# Mutating a nanobody against a Clostridium DUF1540 protein

The target is a DUF1540 domain-containing protein from Clostridium.

Target sequence: MTTLRCTVSDCAHNKQSHCCNQTIGVGGGVNASAADETMCKDFIANAGSLTSSNEVPNPNLLITCNASSCVHNANRSCTANSVDISSNVTACTSCDTECSTFAEK

Starting nanobody, numbered sequentially along the chain: QVQLQESGGGLVQAGGSLRLSCAASGTSIITFFLGWYRQAPGKERELVAGIGFKGRTRYADSVKSRFTISRDNAKNTVYLQMNSLKPEDTAVYYCAAEDTKYTNETYWGQGTQVTVSS

The two are predicted to dock like this:
């Protein structure tokens, strides 16, 4: 289990800087060399529709990761104690997000 | 299925320029890492230039300042501008695309020959 903080408020799963999912996947592949070459694969743009769900922020979840160039990646799982997901822009797609905890081997 | 088609190779004199193109079909390359690789006879294939899905570029030391990689997501295409060509640049150039989001697989073009005469 990894502590996740997510500042991507444009994501439908974001609540109070946490994710409501039980798991997320981080993308980036073998050639990622910086945080901005990674992404949260589970981003969904907030459509502005009504929220009537039981969505509860989940500060600790399972993180899978295909960015095998990251020091925290072990067998496609994240071994970091905490992970930050962020965006430098208004996020519209997964590509606008990044794992700020990424560190190249 | 993803297919990559290179074009723009050929014979050029040293000091000349070529522009390689690689058009992708079968899927959008928006989330892909894109690269140009080359292989000369008897040598291993090497990365010449790469460009991430947010546009971060990297180059082999032997081609820095002479080659420029770029991508046009609207045309589903990646380019390699090769300037100040040297005989040592003679090789088959391959386009490669890595799906960084879903499959994590790398797809390859068939290659295009670049020959630089002295």
């Amino acid at each position: 289990m990894t502590t996740l903080r997510c500042t991507v408020s444009d994501c439908a799963h974001n609540k109070q800087s946490h994710c409501c999912n039980q798991t997320i996947g981080v993308g980036g592949g073998v050639n990622a060399s910086a945080a901005d070459e990674t992404m949260c694969k589970d981003f969904i743009a907030n459509a502005g529709s009504l929220t009537s769900s039981n969505e509860v922020p989940n500060p600790n979840l399972l993180i899978t990761c295909n960015a095998s160039s990251c020091v925290h990646n072990a067998n496609r799982s994240c071994t970091a104690n905490s992970v930050d997901i962020s965006s430098n822009v208004t996020a519209c797609t997964s590509c606008d997000t990044e794992c700020s905890t990424f560190a190249e081997k | 299925q993803v297919q990559l088609q290179e074009s723009g190779g050929g014979l050029v004199q040293a000091g000349g320029s070529l522009r390689l193109s690689c058009a992708a079909s079968g899927t959008s390359i928006i989330t892909f890492f894109l690269g140009w690789y080359r292989q000369a006879p008897g040598k291993e294939r090497e990365l010449v230039a790469g460009i991430g899905f947010k546009g971060r570029t990297r180059y082999a030391d032997s081609v820095k300042s002479r080659f420029t990689i770029s991508r046009d997501n609207a045309k589903n295409t990646v380019y390699l501008q090769m300037n100040s060509l040297k005989p040592e640049d003679t090789a088959v150039y391959y386009c490669a695309a890595e799906d960084t989001k879903y499959t994590n697989e790398t797809y390859w073009g068939q290659g295009t020959q670049v020959t630089v005469s002295s």

All structures and binding outcomes here are computational estimates, and none has been measured.

## Design 1: K54G+R58E

Q: Does K54G+R58E make a better, worse or equivalent binder?

A: A far worse one, by prediction. In the parent, here the starting nanobody, CDR2 residues K54 and R58 form salt bridges with target E98 and E37. The mutations remove both positive charges and put a negative one beside this acidic patch. Lost attraction is a plausible cause, though the variant has no reliable modelled pose.

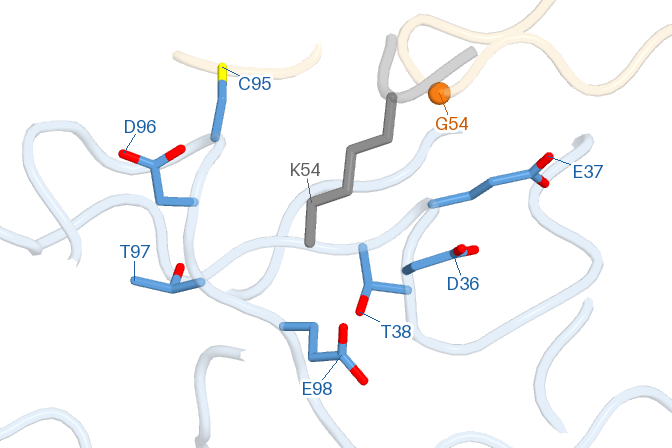
K54G near target D36, D96 and E98, with the old side chain gray, the new one orange and target residues blue. Each close-up shows one of several predicted models, with close polar atoms joined by dashes; the text follows the consensus of the predictions, so the two can differ.

## Design 2: I30T+F33N

Q: Suppose I30T+F33N is introduced. What happens to binding?

A: It is predicted to weaken sharply. In CDR1, F33 rests against target N31, whereas the smaller N33 only grazes target G29. Binder position 30 just brushes target C95 either way, so the missing aromatic ring is the likelier cause.

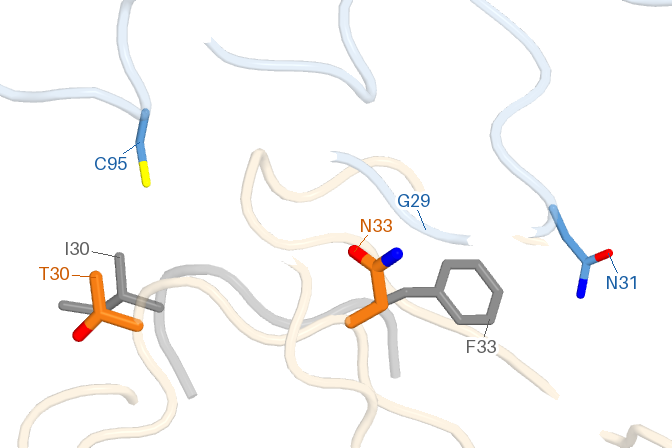
I30T and F33N beside target G29, N31 and C95.

## Design 3: F53V+E98Q+K101Q+N104Q

Q: After F53V+E98Q+K101Q+N104Q, how well does the nanobody bind?

A: Far less well, the prediction says. The parent's F53 lies against target E37, T38, M39 and C95, a surface valine would struggle to cover. In CDR3, binder E98 and K101, both hydrogen bonded to the target, lose their charges. No dependable complex emerges, and the effects cannot be separated.

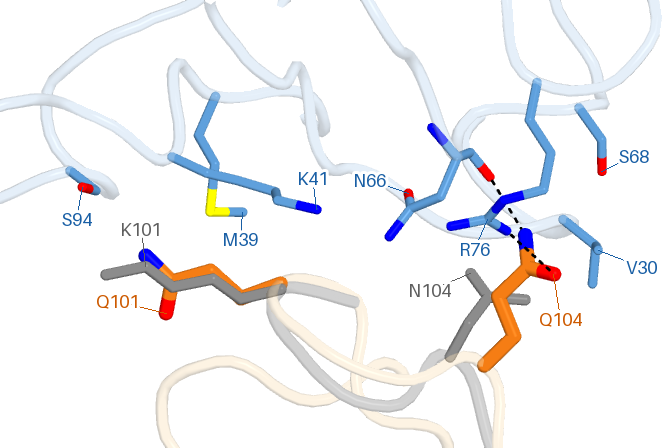
K101Q and N104Q near target M39, K41, N66 and S94.

## Design 4: T31F+K54E+E98Y+N104L

Q: Would T31F+K54E+E98Y+N104L be a stronger or weaker candidate?

A: Much weaker, as modelled, with no convincing pose. K54E reverses a charge facing target D36, D96 and E98, which probably creates repulsion. E98Y also puts a bulky ring where the binder's glutamate hydrogen bonds to target N31 and the V30 backbone.

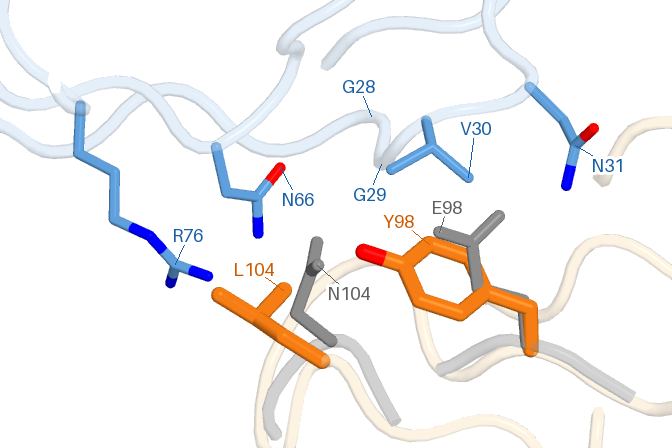
E98Y and N104L, overlaid on the parent's pose, near target V30, N31 and N66.

## Design 5: R58K+T100P+K101L+N104D

Q: Is R58K+T100P+K101L+N104D likely to hurt the interaction?

A: No, predicted binding stays about the same. P100 preserves the backbone hydrogen bond with target G28, and L101 still lies against target M39 and K41. Both positions work partly through their backbones, which may explain the tolerance. K58 loses the salt bridge to target E37, but binder R56 gains one, while D104 lets go of target N66. The parent is unchanged.

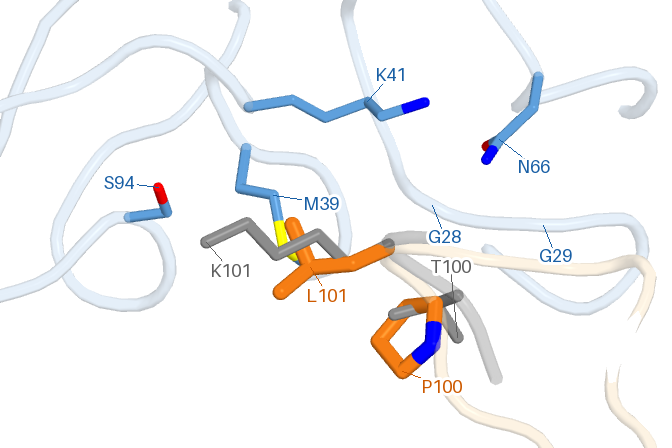
T100P and K101L beside target G28, M39 and K41.

## Design 6: T31S+N104Y

Q: Is the T31S+N104Y binder better, worse or equivalent?

A: Better, by prediction, and it becomes the parent. N104 simply rests against target N66, while Y104 packs against and hydrogen bonds to both target K41 and N66. S31 has less contact with target M39 and C95 than T31 does. Tyrosine's broad ring and polar tip therefore look responsible, although neither mutation is tested alone.

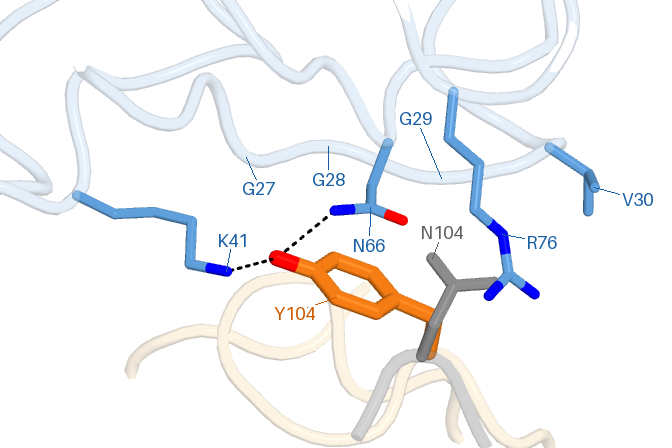
N104Y near target G28, K41 and N66.

## Design 7: S31T+R58K+K101R+Y104G

Q: Suppose the parent takes on S31T+R58K+K101R+Y104G. How does binding change?

A: It is expected to drop steeply. Glycine gives up the tyrosine's packing and hydrogen bonds with target K41 and N66, probably the main cost. The other swaps are conservative, and even add hydrogen bonds from K58 to target S33 and from R101 to target S94.

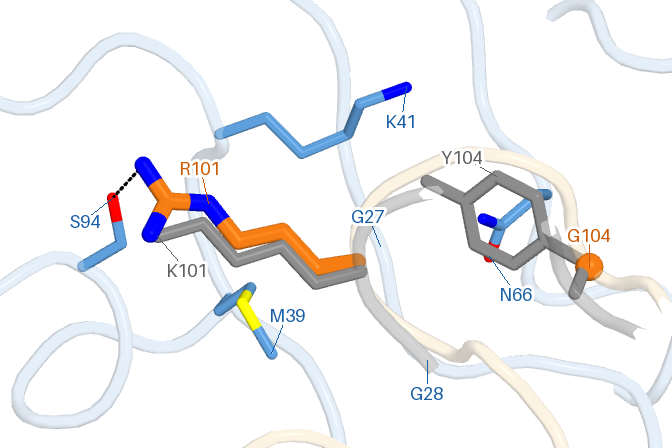
K101R and Y104G near target M39, K41, N66 and S94.

## Design 8: K54R+R58L+E98R+T100V

Q: How well does the nanobody bind after K54R+R58L+E98R+T100V?

A: Much less well, as computed, and its placement is uncertain. In the parent, binder E98 and R58 both hydrogen bond to the target loop around N31. Reversing the first's charge and making the second hydrophobic may undo that polar fit.

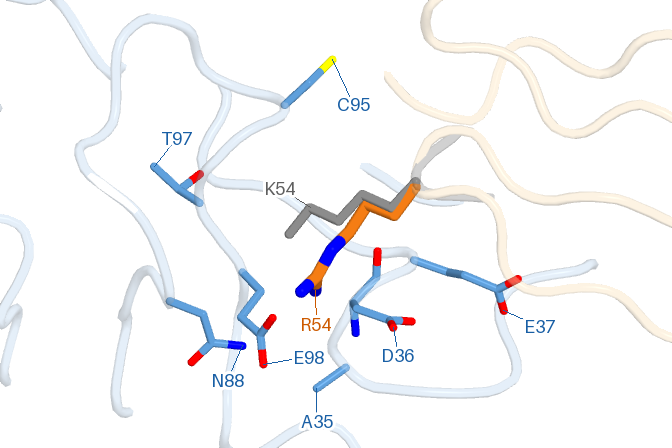
K54R, overlaid on the parent's pose, near target D36, T97 and E98.

## Design 9: F33G+G52D+F53Q+Y104F

Q: Does F33G+G52D+F53Q+Y104F give a stronger or weaker candidate?

A: A far weaker one in the prediction, with no trustworthy pose. The rings that meet target N31 and the E37 to M39 stretch disappear, as does the hydroxyl near target K41 and N66. G52D also places an acid beside target E37. Any of these could contribute.

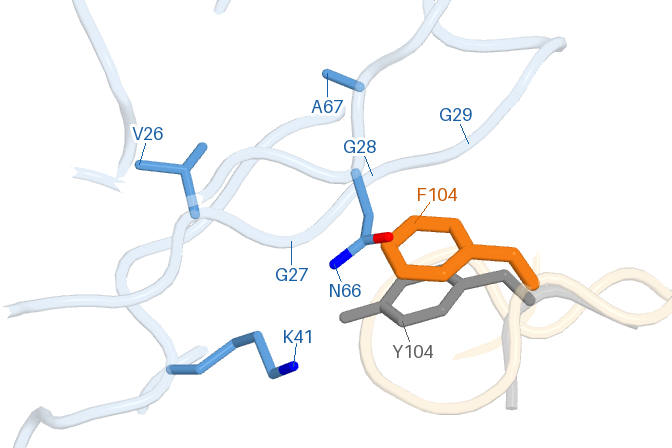
Y104F, overlaid on the parent's pose, beside target K41 and N66.

## Design 10: G52K+K54R

Q: Would G52K+K54R harm the interaction?

A: Yes, the predicted harm is large. K54R keeps the charge that pairs with target E98, so suspicion falls on G52K. Lysine might seem to suit nearby target E37, which G52 only skims, but there may be little room for a side chain. No reliable pose is available to confirm this.

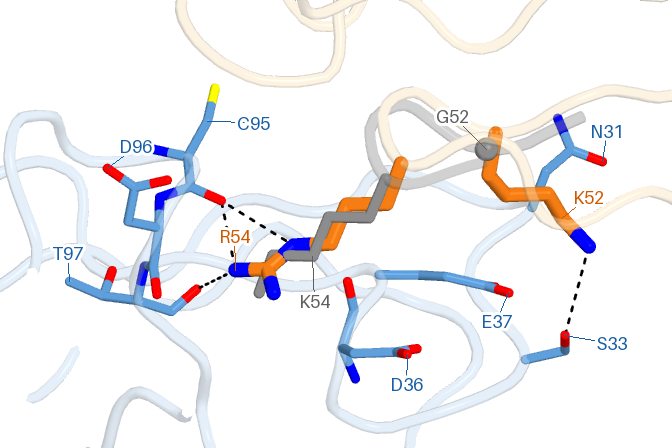
G52K and K54R near target N31, D36 and E37.

## Design 11: F33S+R58S+K101Q+Y104E

Q: How does F33S+R58S+K101Q+Y104E compare: better, worse or equivalent?

A: Far worse, as modelled. Both serines lose hold of target N31, binder E98 loses its hydrogen bond to that residue, and T100 loses its backbone bond to target G28. E104 gains salt bridges with target K41 and R76, but these apparently cannot offset the looser grip on the loop.

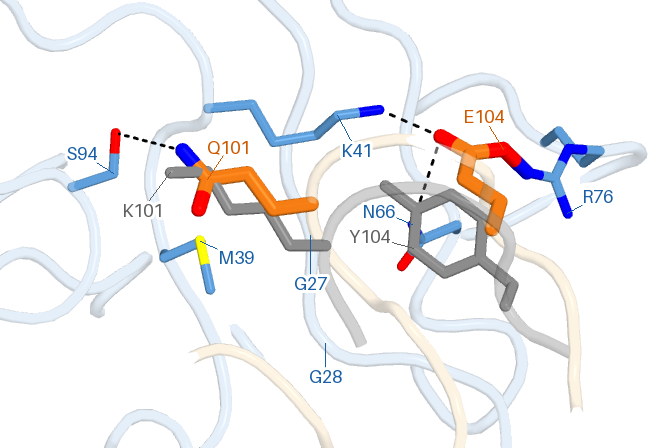
K101Q and Y104E near target M39, K41, N66 and R76.

## Design 12: F33L+F53Y+R58Y+K101R

Q: If F33L+F53Y+R58Y+K101R goes in, what happens to binding?

A: It is predicted to fall a long way, leaving no well-defined complex. The parent's F33 and R58 both engage target N31, and their replacements change shape and chemistry. F53Y adds a hydroxyl that may not fit around target M39 and C95. The cause remains unresolved.

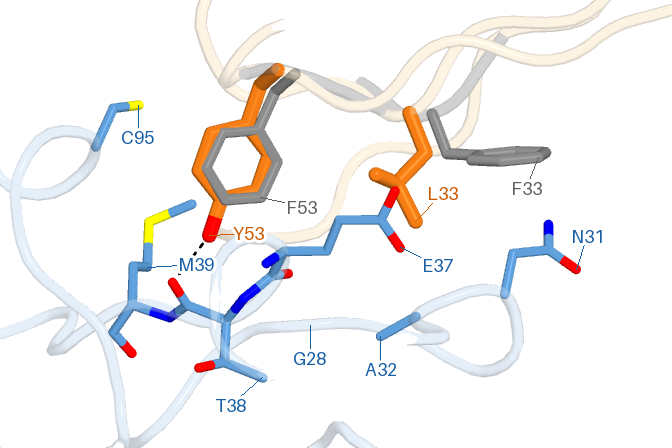
F33L and F53Y near target N31, E37, M39 and C95.

## Design 13: T57A+R58K+K101L+Y104D

Q: With T57A+R58K+K101L+Y104D, how well does the nanobody bind?

A: Less well, by prediction. D104 forms salt bridges with target K41 and R76, K58 forms one with target E37, and L101 stays against target M39. Binder position 57 makes no lasting contact either way. Losing the tyrosine ring, along with hydrogen bonds to the backbone of target G28 and T97, may outweigh the new charge pairs.

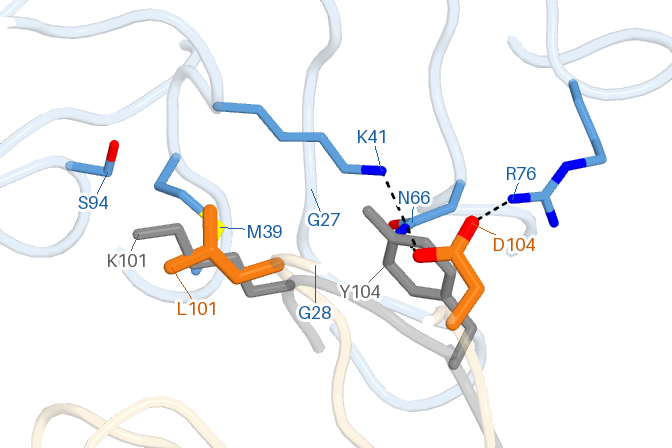
K101L and Y104D near target M39, K41, N66 and R76.

## Design 14: F33H+K101T

Q: Is F33H+K101T a stronger or weaker candidate?

A: Much weaker, as computed, with no credible pose. Histidine offers target N31 a smaller, more polar ring than phenylalanine, and short, branched threonine may not reach target M39 as lysine does. Either could be responsible.

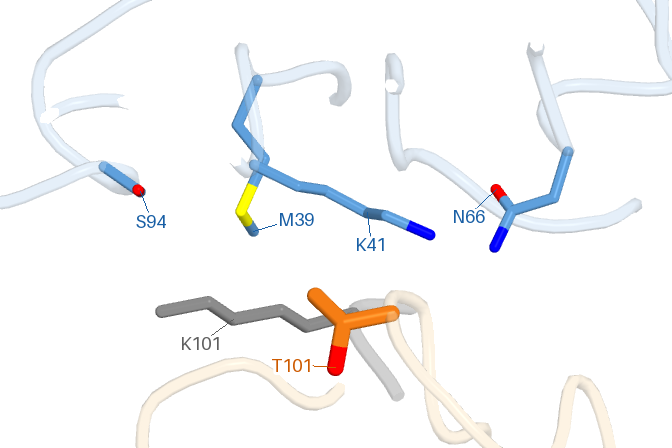
K101T beside target M39, K41 and S94.

## Design 15: G52R+Y104W

Q: Is G52R+Y104W likely to hurt binding?

A: Yes, severely, according to the prediction, which cannot place the nanobody reliably. Arginine may crowd the space beside target E37, while tryptophan is larger than tyrosine and lacks its hydroxyl for bonding near target K41 and N66.

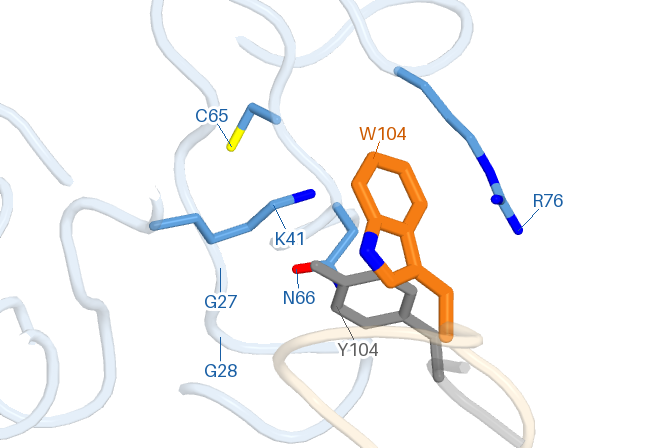
Y104W near target G28, K41 and N66.

## Design 16: F33Y+K54R+R58K+T100N

Q: Does F33Y+K54R+R58K+T100N leave the binder better, worse or equivalent?

A: Better, as modelled, and it becomes the parent. Y33 keeps a ring against target N31 and now also reaches E37. R54 retains the salt bridge with target E98, and N100 the backbone bond with target G28. However, R54 loses contact with target D96 and T97, and K58 only brushes target N31. The tyrosine is a plausible contributor, but the contacts do not fully explain the gain.

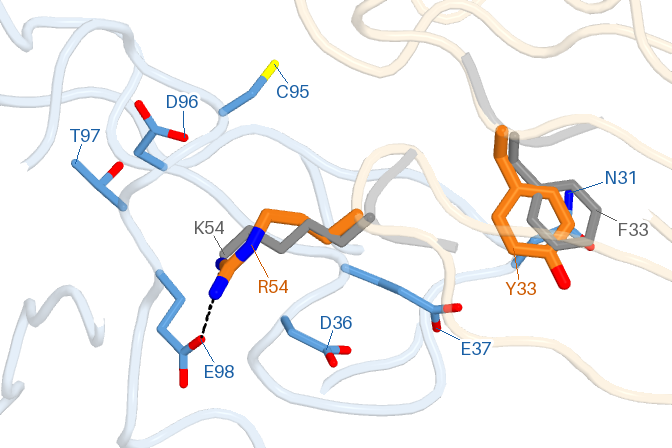
F33Y and K54R near target N31, D36, E37 and E98.

## Design 17: G52R+R54K

Q: Suppose G52R+R54K is introduced. What becomes of binding?

A: It is expected to weaken greatly. Yet R52 gains a salt bridge with target E37, and K54 adds hydrogen bonds to the target backbone. The cost may lie with their neighbors: Y33 loses its packing against target N31, and R56 against target A34 and D36. Since earlier parents carry K54, crowding by R52 is the likelier cause.

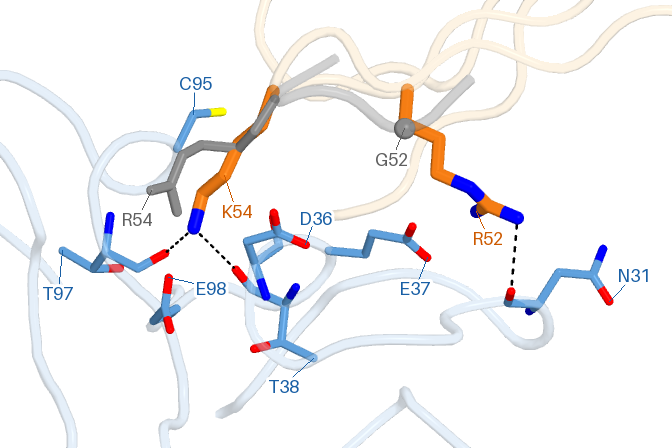
G52R and R54K near target N31, D36, E37 and E98.

## Design 18: Y33R+G52Y

Q: After Y33R+G52Y, how well does the nanobody bind?

A: Far less well, by prediction. Y52 meets target E37 and hydrogen bonds to the N31 backbone, but R33 gives up the ring's packing on both. Binder R56 again loses its packing against target A34 and D36, suggesting that bulk at position 52 disturbs its neighbors.

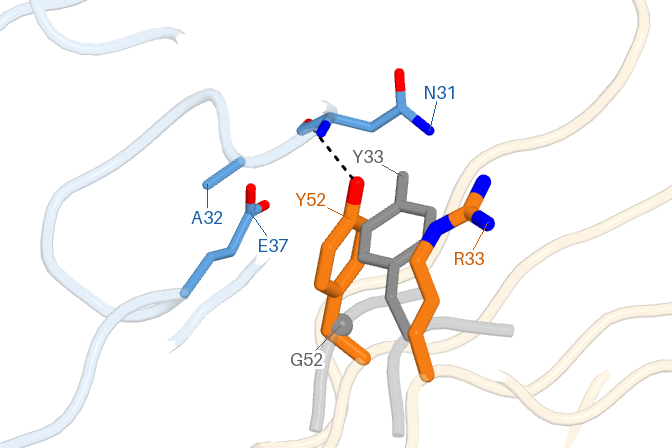
Y33R and G52Y beside target N31, A32 and E37.

## The resulting nanobody: T31S+F33Y+K54R+R58K+T100N+N104Y

Design 16, which inherits the mutations of design 6, is the best overall. It has a confidently modelled interface and is predicted to bind better than the starting nanobody.

Final sequence: QVQLQESGGGLVQAGGSLRLSCAASGTSIISFYLGWYRQAPGKERELVAGIGFRGRTKYADSVKSRFTISRDNAKNTVYLQMNSLKPEDTAVYYCAAEDNKYTYETYWGQGTQVTVSS

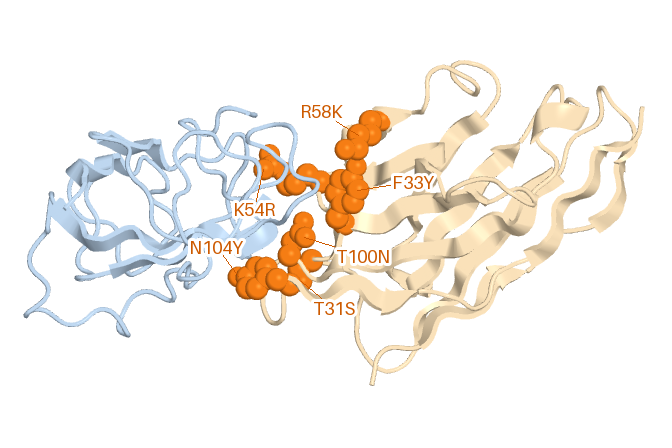
The whole final complex, with the target pale blue, the binder pale orange and side chains that differ from the start as orange spheres.

## What this target wants from a binder

Every design changes several residues, so individual preferences are inferences. In CDR2, the predictions favor positive side chains at 54 and 56, facing target E98 and D36, and phenylalanine at 53 against target E37, T38, M39 and C95. In CDR1, they favor phenylalanine or tyrosine at 33, against target N31.

In CDR3, they favor glutamate at 98 for hydrogen bonds to target V30 and N31, and tyrosine at 104 against target K41 and N66. Position 100 appears to accept threonine, proline or asparagine, each keeping the backbone bond to target G28. At 101, lysine or leucine can cover target M39.

The predictions argue against replacing binder G52, removing the positive charge at 54, or giving up the rings at 33, 53 and 104. Extra salt bridges appear to be a poor trade when they cost existing packing and backbone hydrogen bonds along the target's loops.